The target is a protein from Betaproteobacteria that contains a lysozyme inhibitor LprI N-terminal domain, and the sequence used here may cover just one domain of it.

Target sequence: MSAEFEYIAVDLDNDQKKLILKLASLWVRDEVTQADLNNNRKKWIRFRKYALSEVAGELAYYLNRSKNAYQSAYLDELIEHLEAYL

The binding site is mostly helical, and the binder is a nanobody, a single antibody domain whose framework carries the loops CDR1, CDR2 and CDR3.

Starting nanobody: QVQLQESGGGLVQAGGSLRLSCAASGRTEGIYSVGWFRQAPGKEREFVAAIRLAGGYTNYADSVKGRFTISRDNAKNTVYLQMNSLKPEDTAVYYCAAPASYSGGTVEDYWGQGTQVTVSS

Structure prediction before any mutation:
């Protein structure tokens, strides 16, 4: 069988981790992913593939409704970063 | 603000089919995605499938691809999970969940109470 239980490690800083927890919490409830996102010393965060896909989509939903140019640029860069691992 | 209610669970023999429903009520205009999750005894809750209500994009866990189909009926504010070729390993409590966003940009997560699916060999 394929990699249904495998994790993709994604390089994230702590501000990016906080944003994901705030805006896309539903998709990152896996215990491993939660532990990594909440550990300020971990830089490489383990996501299930489905979770990365859903997080990117969730952030895109929020991006499409953002009226702040700085926030929009930040979200756009984060989405592209996540999608590079998919 | 949003209530989600699952239905359609039950006991079924291996190889059989069930259709789960997730009916949304309340302030449903803020819902933009619905996901199904499941939890078997002694295991962590795991993702099953998701659908985005605008555009209809779907996503599936590898363990269910080709066997399960998620779909929507926007007129009824209901999302379905058609489960075919069921295996004993699919035995779990199935939950639907949805993020919702309204004016102001806040995202809230809503969960149903769960429905039991039991697949006998």
């Amino acid at each position: 069988m394929s990699a249904e239980f495998e994790y993709i490690a994604v390089d994230l800083d702590n501000d990016q981790k906080k944003l994901i927890l705030k805006l896309a919490s539903l998709w990152v409830r896996d215990e491993v992913t939660q532990a990594d996102l909440n550990n300020n010393r971990k830089k490489w965060i383990r996501f299930r593939k489905y979770a990365l896909s859903e997080v990117a989509g969730e952030l895109a939903y929020y991006l499409n409704r953002s009226k702040n140019a700085y926030q929009s640029a930040y979200l756009d860069e984060l989405i592209e970063h996540l999608e590079a691992y998919l | 603000q949003v209530q989600l209610q699952e239905s359609g669970g039950g006991l079924v023999q291996a190889g059989g089919s069930l259709r789960l429903s997730c009916a949304a009520s309340g302030r449903t205009e803020g819902i933009y995605s619905v996901g199904w999750f499941r939890q078997a005894p002694g295991k962590e809750r795991e993702f099953v499938a998701a659908i985005r209500l605008a555009g209809g994009y779907t996503n599936y866990a590898d363990s269910v691809k080709g066997r399960f189909t998620i779909s929507r009926d926007n007129a009824k504010n209901t999302v379905y999970l058609q489960m075919n070729s069921l295996k004993p390993e699919d035995t779990a409590v199935y939950y639907c969940a949805a993020p919702a966003s309204y004016s102001g940009g806040t995202v809230e997560d809503y969960w149903g109470q769960g429905t039991q699916v039991t697949v006998s060999s």

The site includes the target's hydrophobic L26 and W27, the tyrosines Y50, Y61 and Y62, and charged residues such as R29, E54, E58 and R65. Residues are numbered sequentially along each chain, without an antibody scheme. All structures and binding effects here are computed and would need confirming by experiment. Each round mutates the best nanobody so far, the incumbent.

Problem: Round 1 changes G to V at position 35 in CDR1, where the glycine only grazes target W27. What does adding a side chain do?

Solution: The variant scores far below the starting design, which stays. No reliable binding arrangement emerges, possibly because valine is too bulky for the space beside the target's tryptophan.

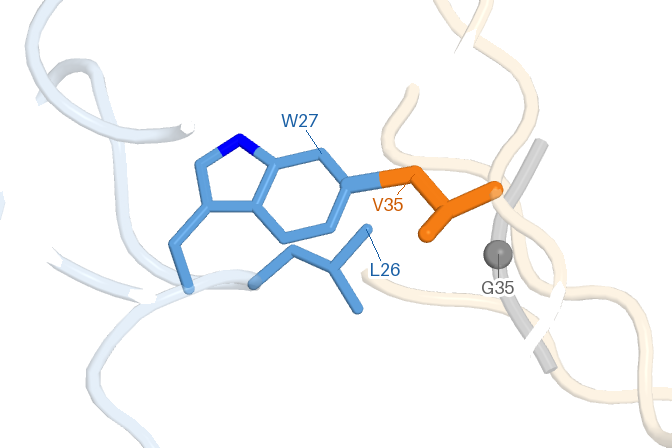
G to V at position 35 near target L26 and W27, with the old residue gray, the new one orange and the target's residues blue. Throughout, dashed lines are the polar contacts of just the one model drawn; the description keeps to bonds found in a majority of the models.

Problem: Round 2 changes S to T at position 33 in CDR1. The serine makes faint contact with target W27 and E54. Does an extra methyl group matter?

Solution: The mutation is predicted to stabilize the complex, and it is carried forward. T33 rests against target W27, probably giving the ring more nonpolar surface to lie on. Elsewhere, binder Y57 gains a hydrogen bond to target S53 and binder Y102 settles against target K22 and L23, while binder R52 loses its salt bridge to target E54 and its contact with G57.

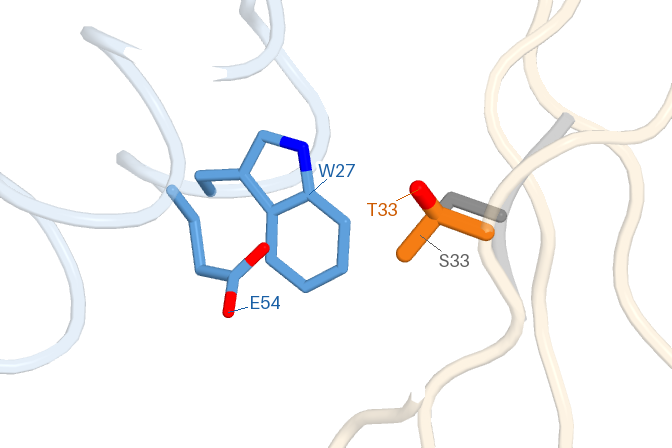
S to T at position 33, with target W27 and E54.

Problem: Round 3 changes P to V at position 99 in CDR3. The proline nestles against target L26, W27 and E58. How does a nonpolar residue of similar size compare?

Solution: The modelled interaction gets much weaker, so proline stays. The variant cannot be placed on the target with confidence. Proline's ring restricts the backbone and may hold CDR3 in a shape that valine does not support.

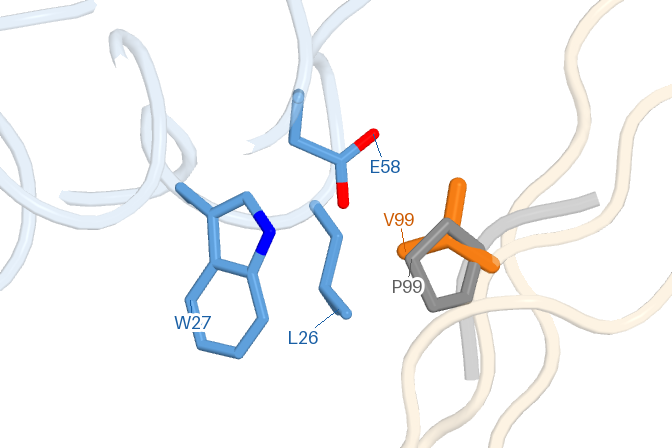
P to V at position 99, with target L26, W27 and E58.

Problem: Round 4 changes Y to M at position 32 in CDR1. The tyrosine hydrogen-bonds to target E58 and lies against both E58 and Y61. What happens with methionine?

Solution: It is predicted to destabilize the complex sharply and is dropped. M32 still touches target Y61 but no longer engages E58. A likely reason is that methionine has no side-chain hydrogen-bond donor to offer the carboxylate.

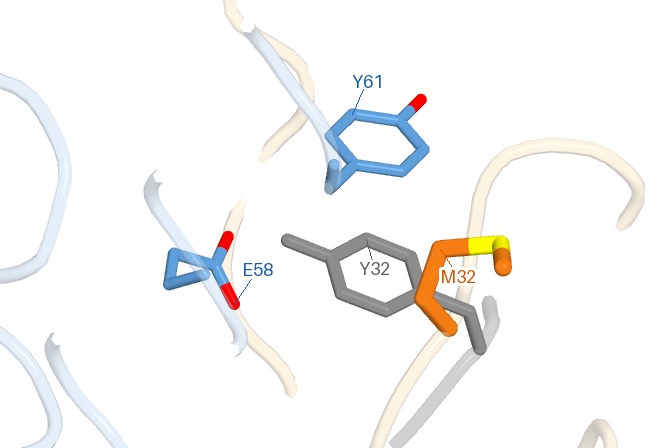
Y to M at position 32, with target E58 and Y61.

Problem: Round 5 changes R to Y at position 52, Y to F at position 57 and N to I at position 59, all in CDR2. Binder R52 hydrogen-bonds to the backbone of target S53, and binder Y57 also bonds to that serine. Binder N59 bonds to target E54 and the backbone of Y50, and leans on Y50 too. How does a more hydrophobic loop fare?

Solution: It scores far below the incumbent and has no dependable modelled fit. Losing polar partners for the target helix may be responsible, though no single mutation can be blamed.

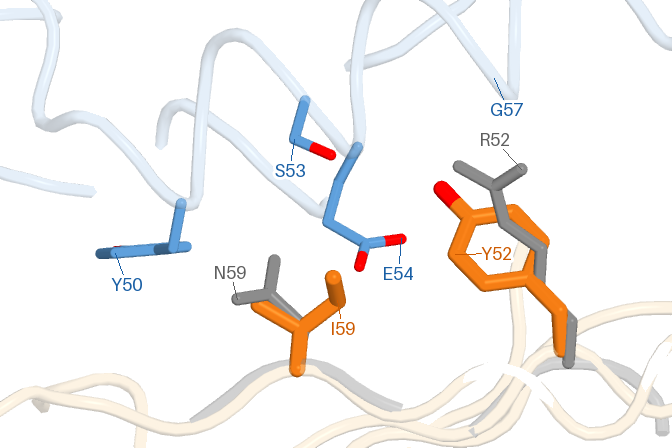
R to Y at position 52 and N to I at position 59, overlaid on the earlier pose beside target Y50, S53, E54 and G57.

Problem: Round 6 changes T to F at position 33, R to I at position 52 and Y to N at position 57. The threonine sits against target W27, and the other two hydrogen-bond to target S53. What is the combined effect?

Solution: The incumbent stays, as the modelled interaction gets far weaker. The variant's placement is uncertain. Phenylalanine might crowd target W27, or the CDR2 changes might cost hydrogen bonds, but these effects cannot be separated.

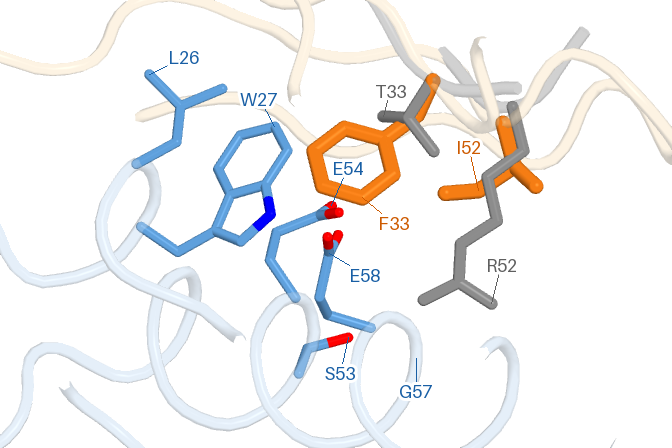
T to F at position 33 and R to I at position 52, overlaid on the earlier pose near target W27, S53, E54 and E58.

Problem: Round 7 changes only Y to H at position 57, where the tyrosine hydrogen-bonds to target S53. What does a smaller polar ring do?

Solution: The variant scores about level with the incumbent, which is retained. H57 makes no lasting target contact, but binder R52 regains its salt bridge to target E54, perhaps offsetting the loss.

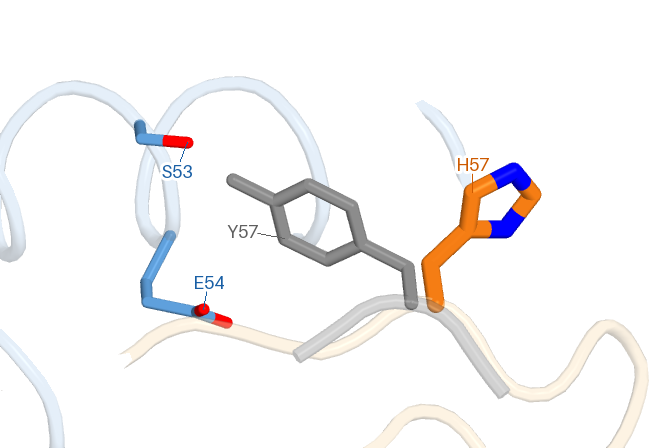
Y to H at position 57, with target S53 and E54.

Problem: Round 8 changes R to L at position 52, replacing the arginine that bonds to the backbone of target S53. How does an uncharged side chain do here?

Solution: Leucine is predicted to destabilize the complex and is not kept. It finds no consistent partner, binder T33 loses its packing against target W27, and binder Y57 loses its bond to target S53. This stretch of helix seems to suit arginine's reach and polar tip better.

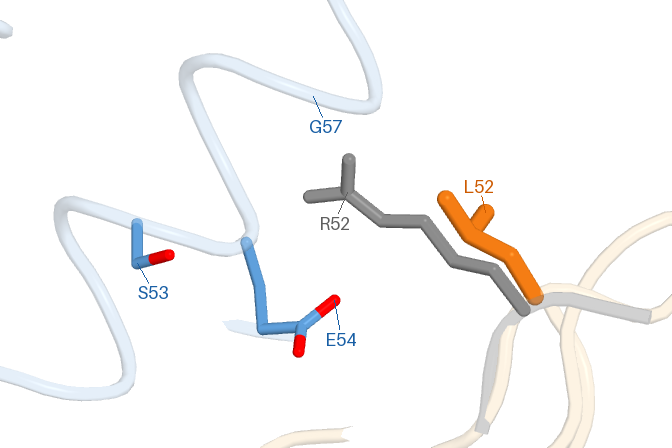
R to L at position 52, with target S53, E54 and G57.

Problem: Round 9 changes P to L at position 99, where the proline touches target L26, W27 and E58. What comes of a longer nonpolar side chain?

Solution: This variant scores below the incumbent, so proline remains. L99 reaches target L26 and E58 but not W27. New polar links appear, including one from binder T33 to target E58, but CDR2 loses contacts with target Y50 and S53. Since the smaller valine fares worse still, proline's shape probably matters more than its size.

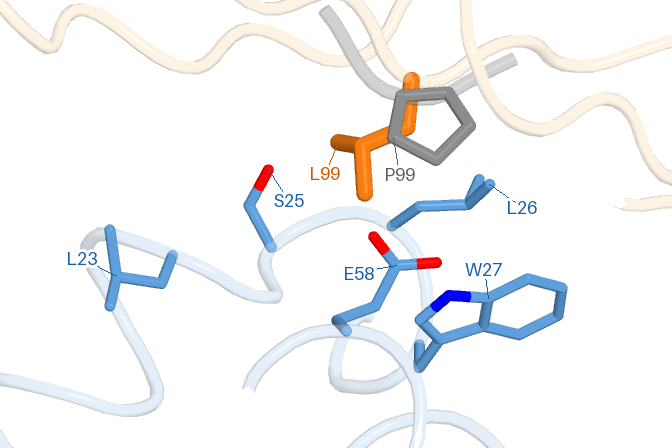
P to L at position 99, with target L23, S25, L26, W27 and E58.

Problem: Round 10 changes R to S at position 52, A to L at position 100 and Y to I at position 102. The arginine bonds to the backbone of target S53, and in CDR3 the alanine brushes target Y62. The tyrosine lies against target K22, L23 and Y62, hydrogen-bonding to K22 and, through its own backbone, to Y62. Where does this combination land?

Solution: It scores far below the incumbent and is discarded. With no trustworthy arrangement to inspect, contacts cannot explain the result, although replacing binder R52 is already costly in round 8.

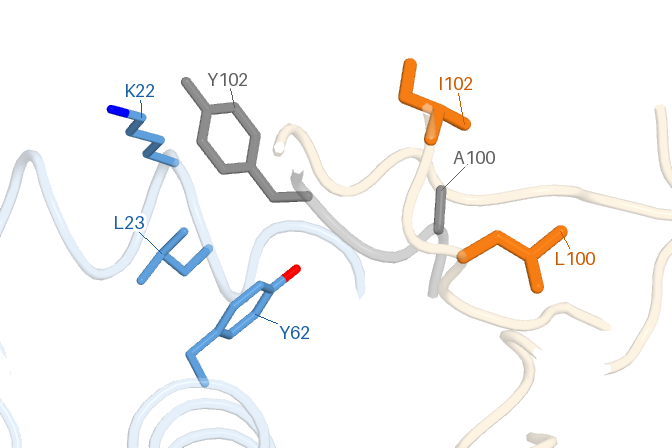
Y to I at position 102 and A to L at position 100, overlaid on the earlier pose beside target K22, L23 and Y62.

Problem: Round 11 changes N to S at position 59. The asparagine touches target Y50 and hydrogen-bonds to its backbone and to target E54. What does shortening it do?

Solution: The modelled interaction gets weaker, and asparagine stays. S59 keeps the bond to target E54 but lets go of Y50, suggesting that serine is too short to bridge them. CDR3 gains some contacts and loses others, and binder Y57 releases target S53.

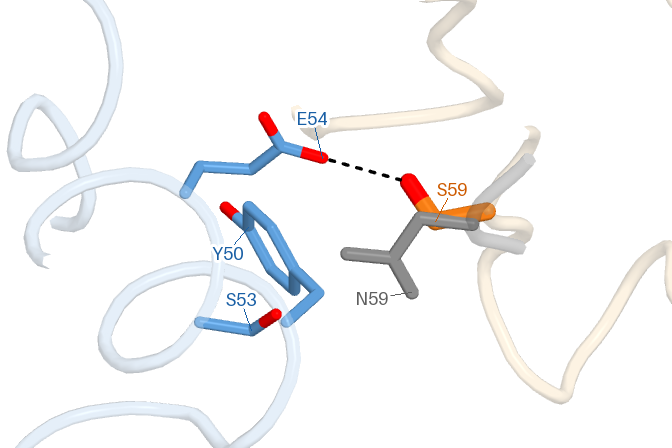
N to S at position 59, with target Y50, S53 and E54.

Problem: Round 12 changes G to S at position 30 in CDR1, where the glycine just skims target Y61. Does a change at the rim register?

Solution: The variant scores above the incumbent and replaces it. S30 has no persistent target contact, so the contacts do not explain the gain. Serine is less flexible than glycine and might steady the loop.

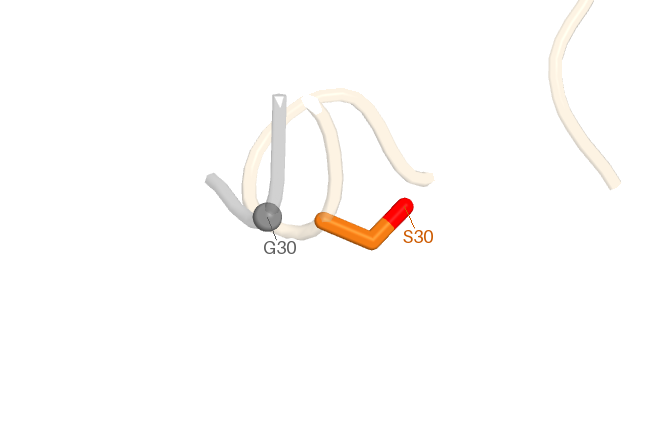
G to S at position 30, with no target residue near enough to draw.

Problem: Round 13 changes Y to D at position 102. The tyrosine still lies against target K22, L23 and Y62, with hydrogen bonds to K22 and Y62. What happens when a small acid takes its place?

Solution: The modelled interaction is essentially unchanged, and the incumbent stays. D102 does not engage the target, but binder V107 now rests on target L23 and Y62, which may compensate for the missing ring.

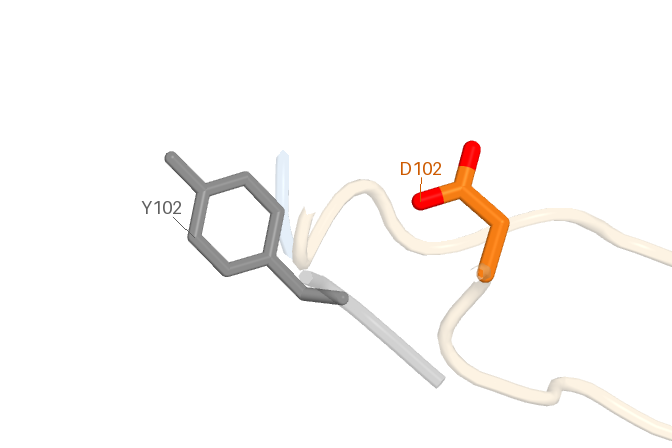
Y to D at position 102, with the old binder overlaid on the new pose and no target residue near enough to draw.

Problem: Round 14 changes Y to H at position 32, where the tyrosine hydrogen-bonds to target E58 and presses against E58 and Y61. How does histidine compare?

Solution: Histidine is predicted to stabilize the complex, giving a new incumbent. It keeps the same bond and packing partners. Set beside methionine's result, this suggests that the position needs a ring able to donate a hydrogen bond, though the contacts do not show why histidine beats tyrosine.

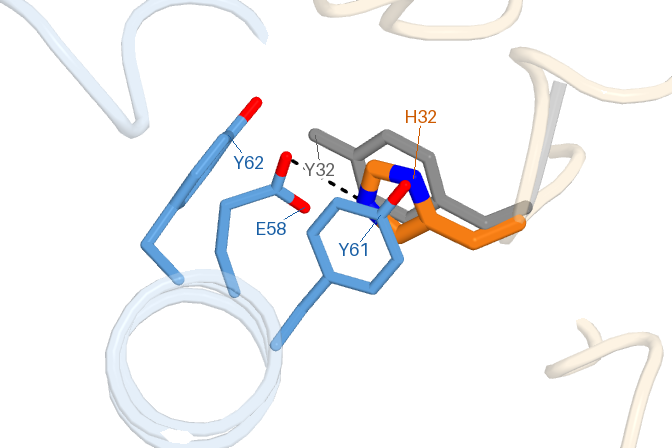
Y to H at position 32, with target E58, Y61 and Y62.

Problem: Round 15 changes S to E at position 101, Y to D at position 102 and D to E at position 109. The serine hydrogen-bonds to target Y61 and touches Y62, while the tyrosine has no regular target contact in this incumbent. The aspartate bonds to target S25 and the backbone of L26, and also leans on L26. How does a more acidic CDR3 fare?

Solution: The modelled interaction gets stronger, and all three mutations are kept. E101 stays against target Y62 and forms a salt bridge with R65. Binder E109 retains the aspartate's contacts, adding packing against target S25 and a salt bridge with R29. Binder D102 remains unengaged, and binder N59 loses its bond to the backbone of target Y50. Pairing glutamates with the target's arginines plausibly explains the gain, but neither is tested alone.

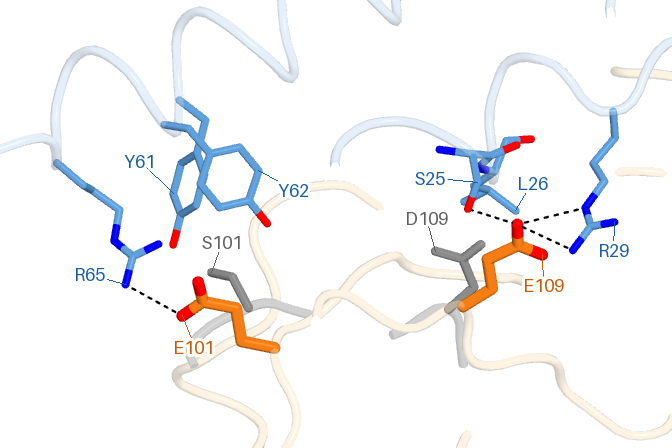
D to E at position 109 and S to E at position 101, with target S25, L26, R29, Y61, Y62 and R65.

Problem: Round 16 changes R to K at position 52, Y to R at position 57 and P to R at position 99. The old arginine now rests on target G57, the tyrosine grazes target S53, and the proline touches target L26 and E58. What does added positive charge do?

Solution: The set is predicted to destabilize the complex greatly and is rejected. No convincing binding geometry emerges. Losing the proline is a reasonable suspect given rounds 3 and 9, but the other mutations may contribute.

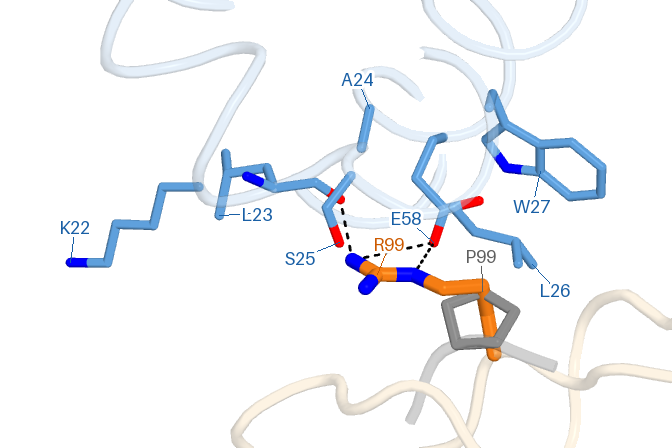
P to R at position 99, with target K22 through W27 and E58.

Problem: Round 17 changes A to L at position 50 in CDR2, where the alanine sits against target W27. What does more hydrophobic bulk bring?

Solution: Leucine scores below alanine and is dropped. L50 touches target W27 and E54, and CDR3 gains some packing. However, binder F47 loses contact with target W27, binder N59 loses its bond to target E54, and binder E101 loses its salt bridge to target R65. The larger side chain probably pushes the interface out of register.

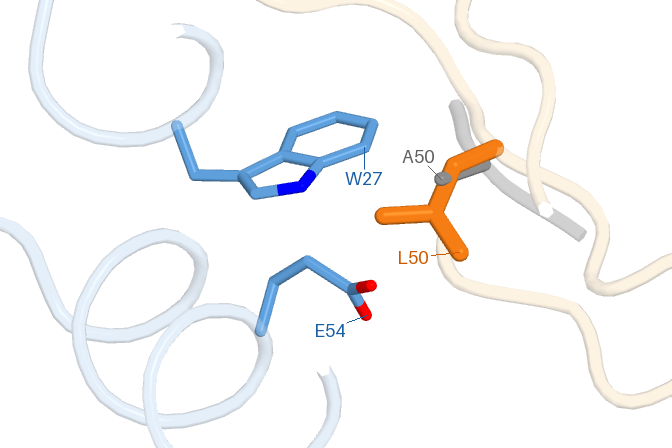
A to L at position 50, with target W27 and E54.

The best design overall is the incumbent from round 15, which scores far above the start and has a confidently predicted interface. Its changed residues are S30, H32, T33, E101, D102 and E109.

Final nanobody: QVQLQESGGGLVQAGGSLRLSCAASGRTESIHTVGWFRQAPGKEREFVAAIRLAGGYTNYADSVKGRFTISRDNAKNTVYLQMNSLKPEDTAVYYCAAPAEDSGGTVEEYWGQGTQVTVSS

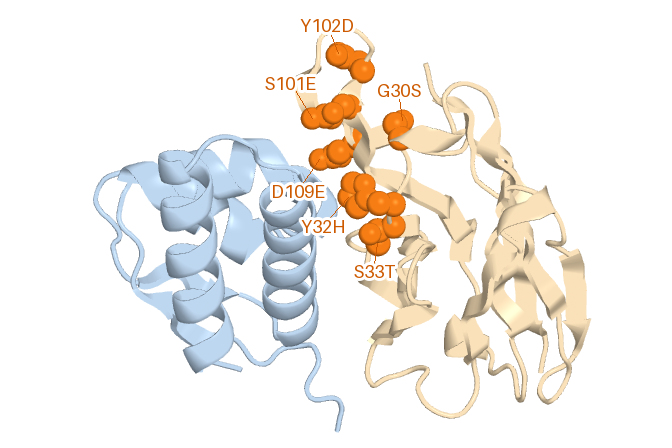
The whole final complex, with the target pale blue, the binder pale orange and the side chains that differ from the start as orange spheres.

The predictions favor a binder that fits closely around target L26 and W27. Framework aromatics F37, F47 and W111 line this patch along with binder A97, though none of them is varied. Beside them, compact residues do best: threonine at 33, glycine at 35, alanine at 50 and proline at 99.

Around that core, the predictions favor polar partners of suitable length. Binder position 32 prefers a hydrogen-bonding ring, with histidine the best tried, facing target E58 and Y61. CDR2 does best with arginine at 52 and with asparagine at 59, which bonds to target E54. Glutamates at binder positions 101 and 109, favored as part of a combined change, meet target R65 and R29. Serine is preferred to glycine at 30, while 57 tolerates histidine and 102 tolerates aspartate. The changes to avoid are extra bulk at 35 or 50, replacing the proline at 99, removing the hydrogen-bond donor at 32, and trading CDR2's polar side chains for hydrophobic ones.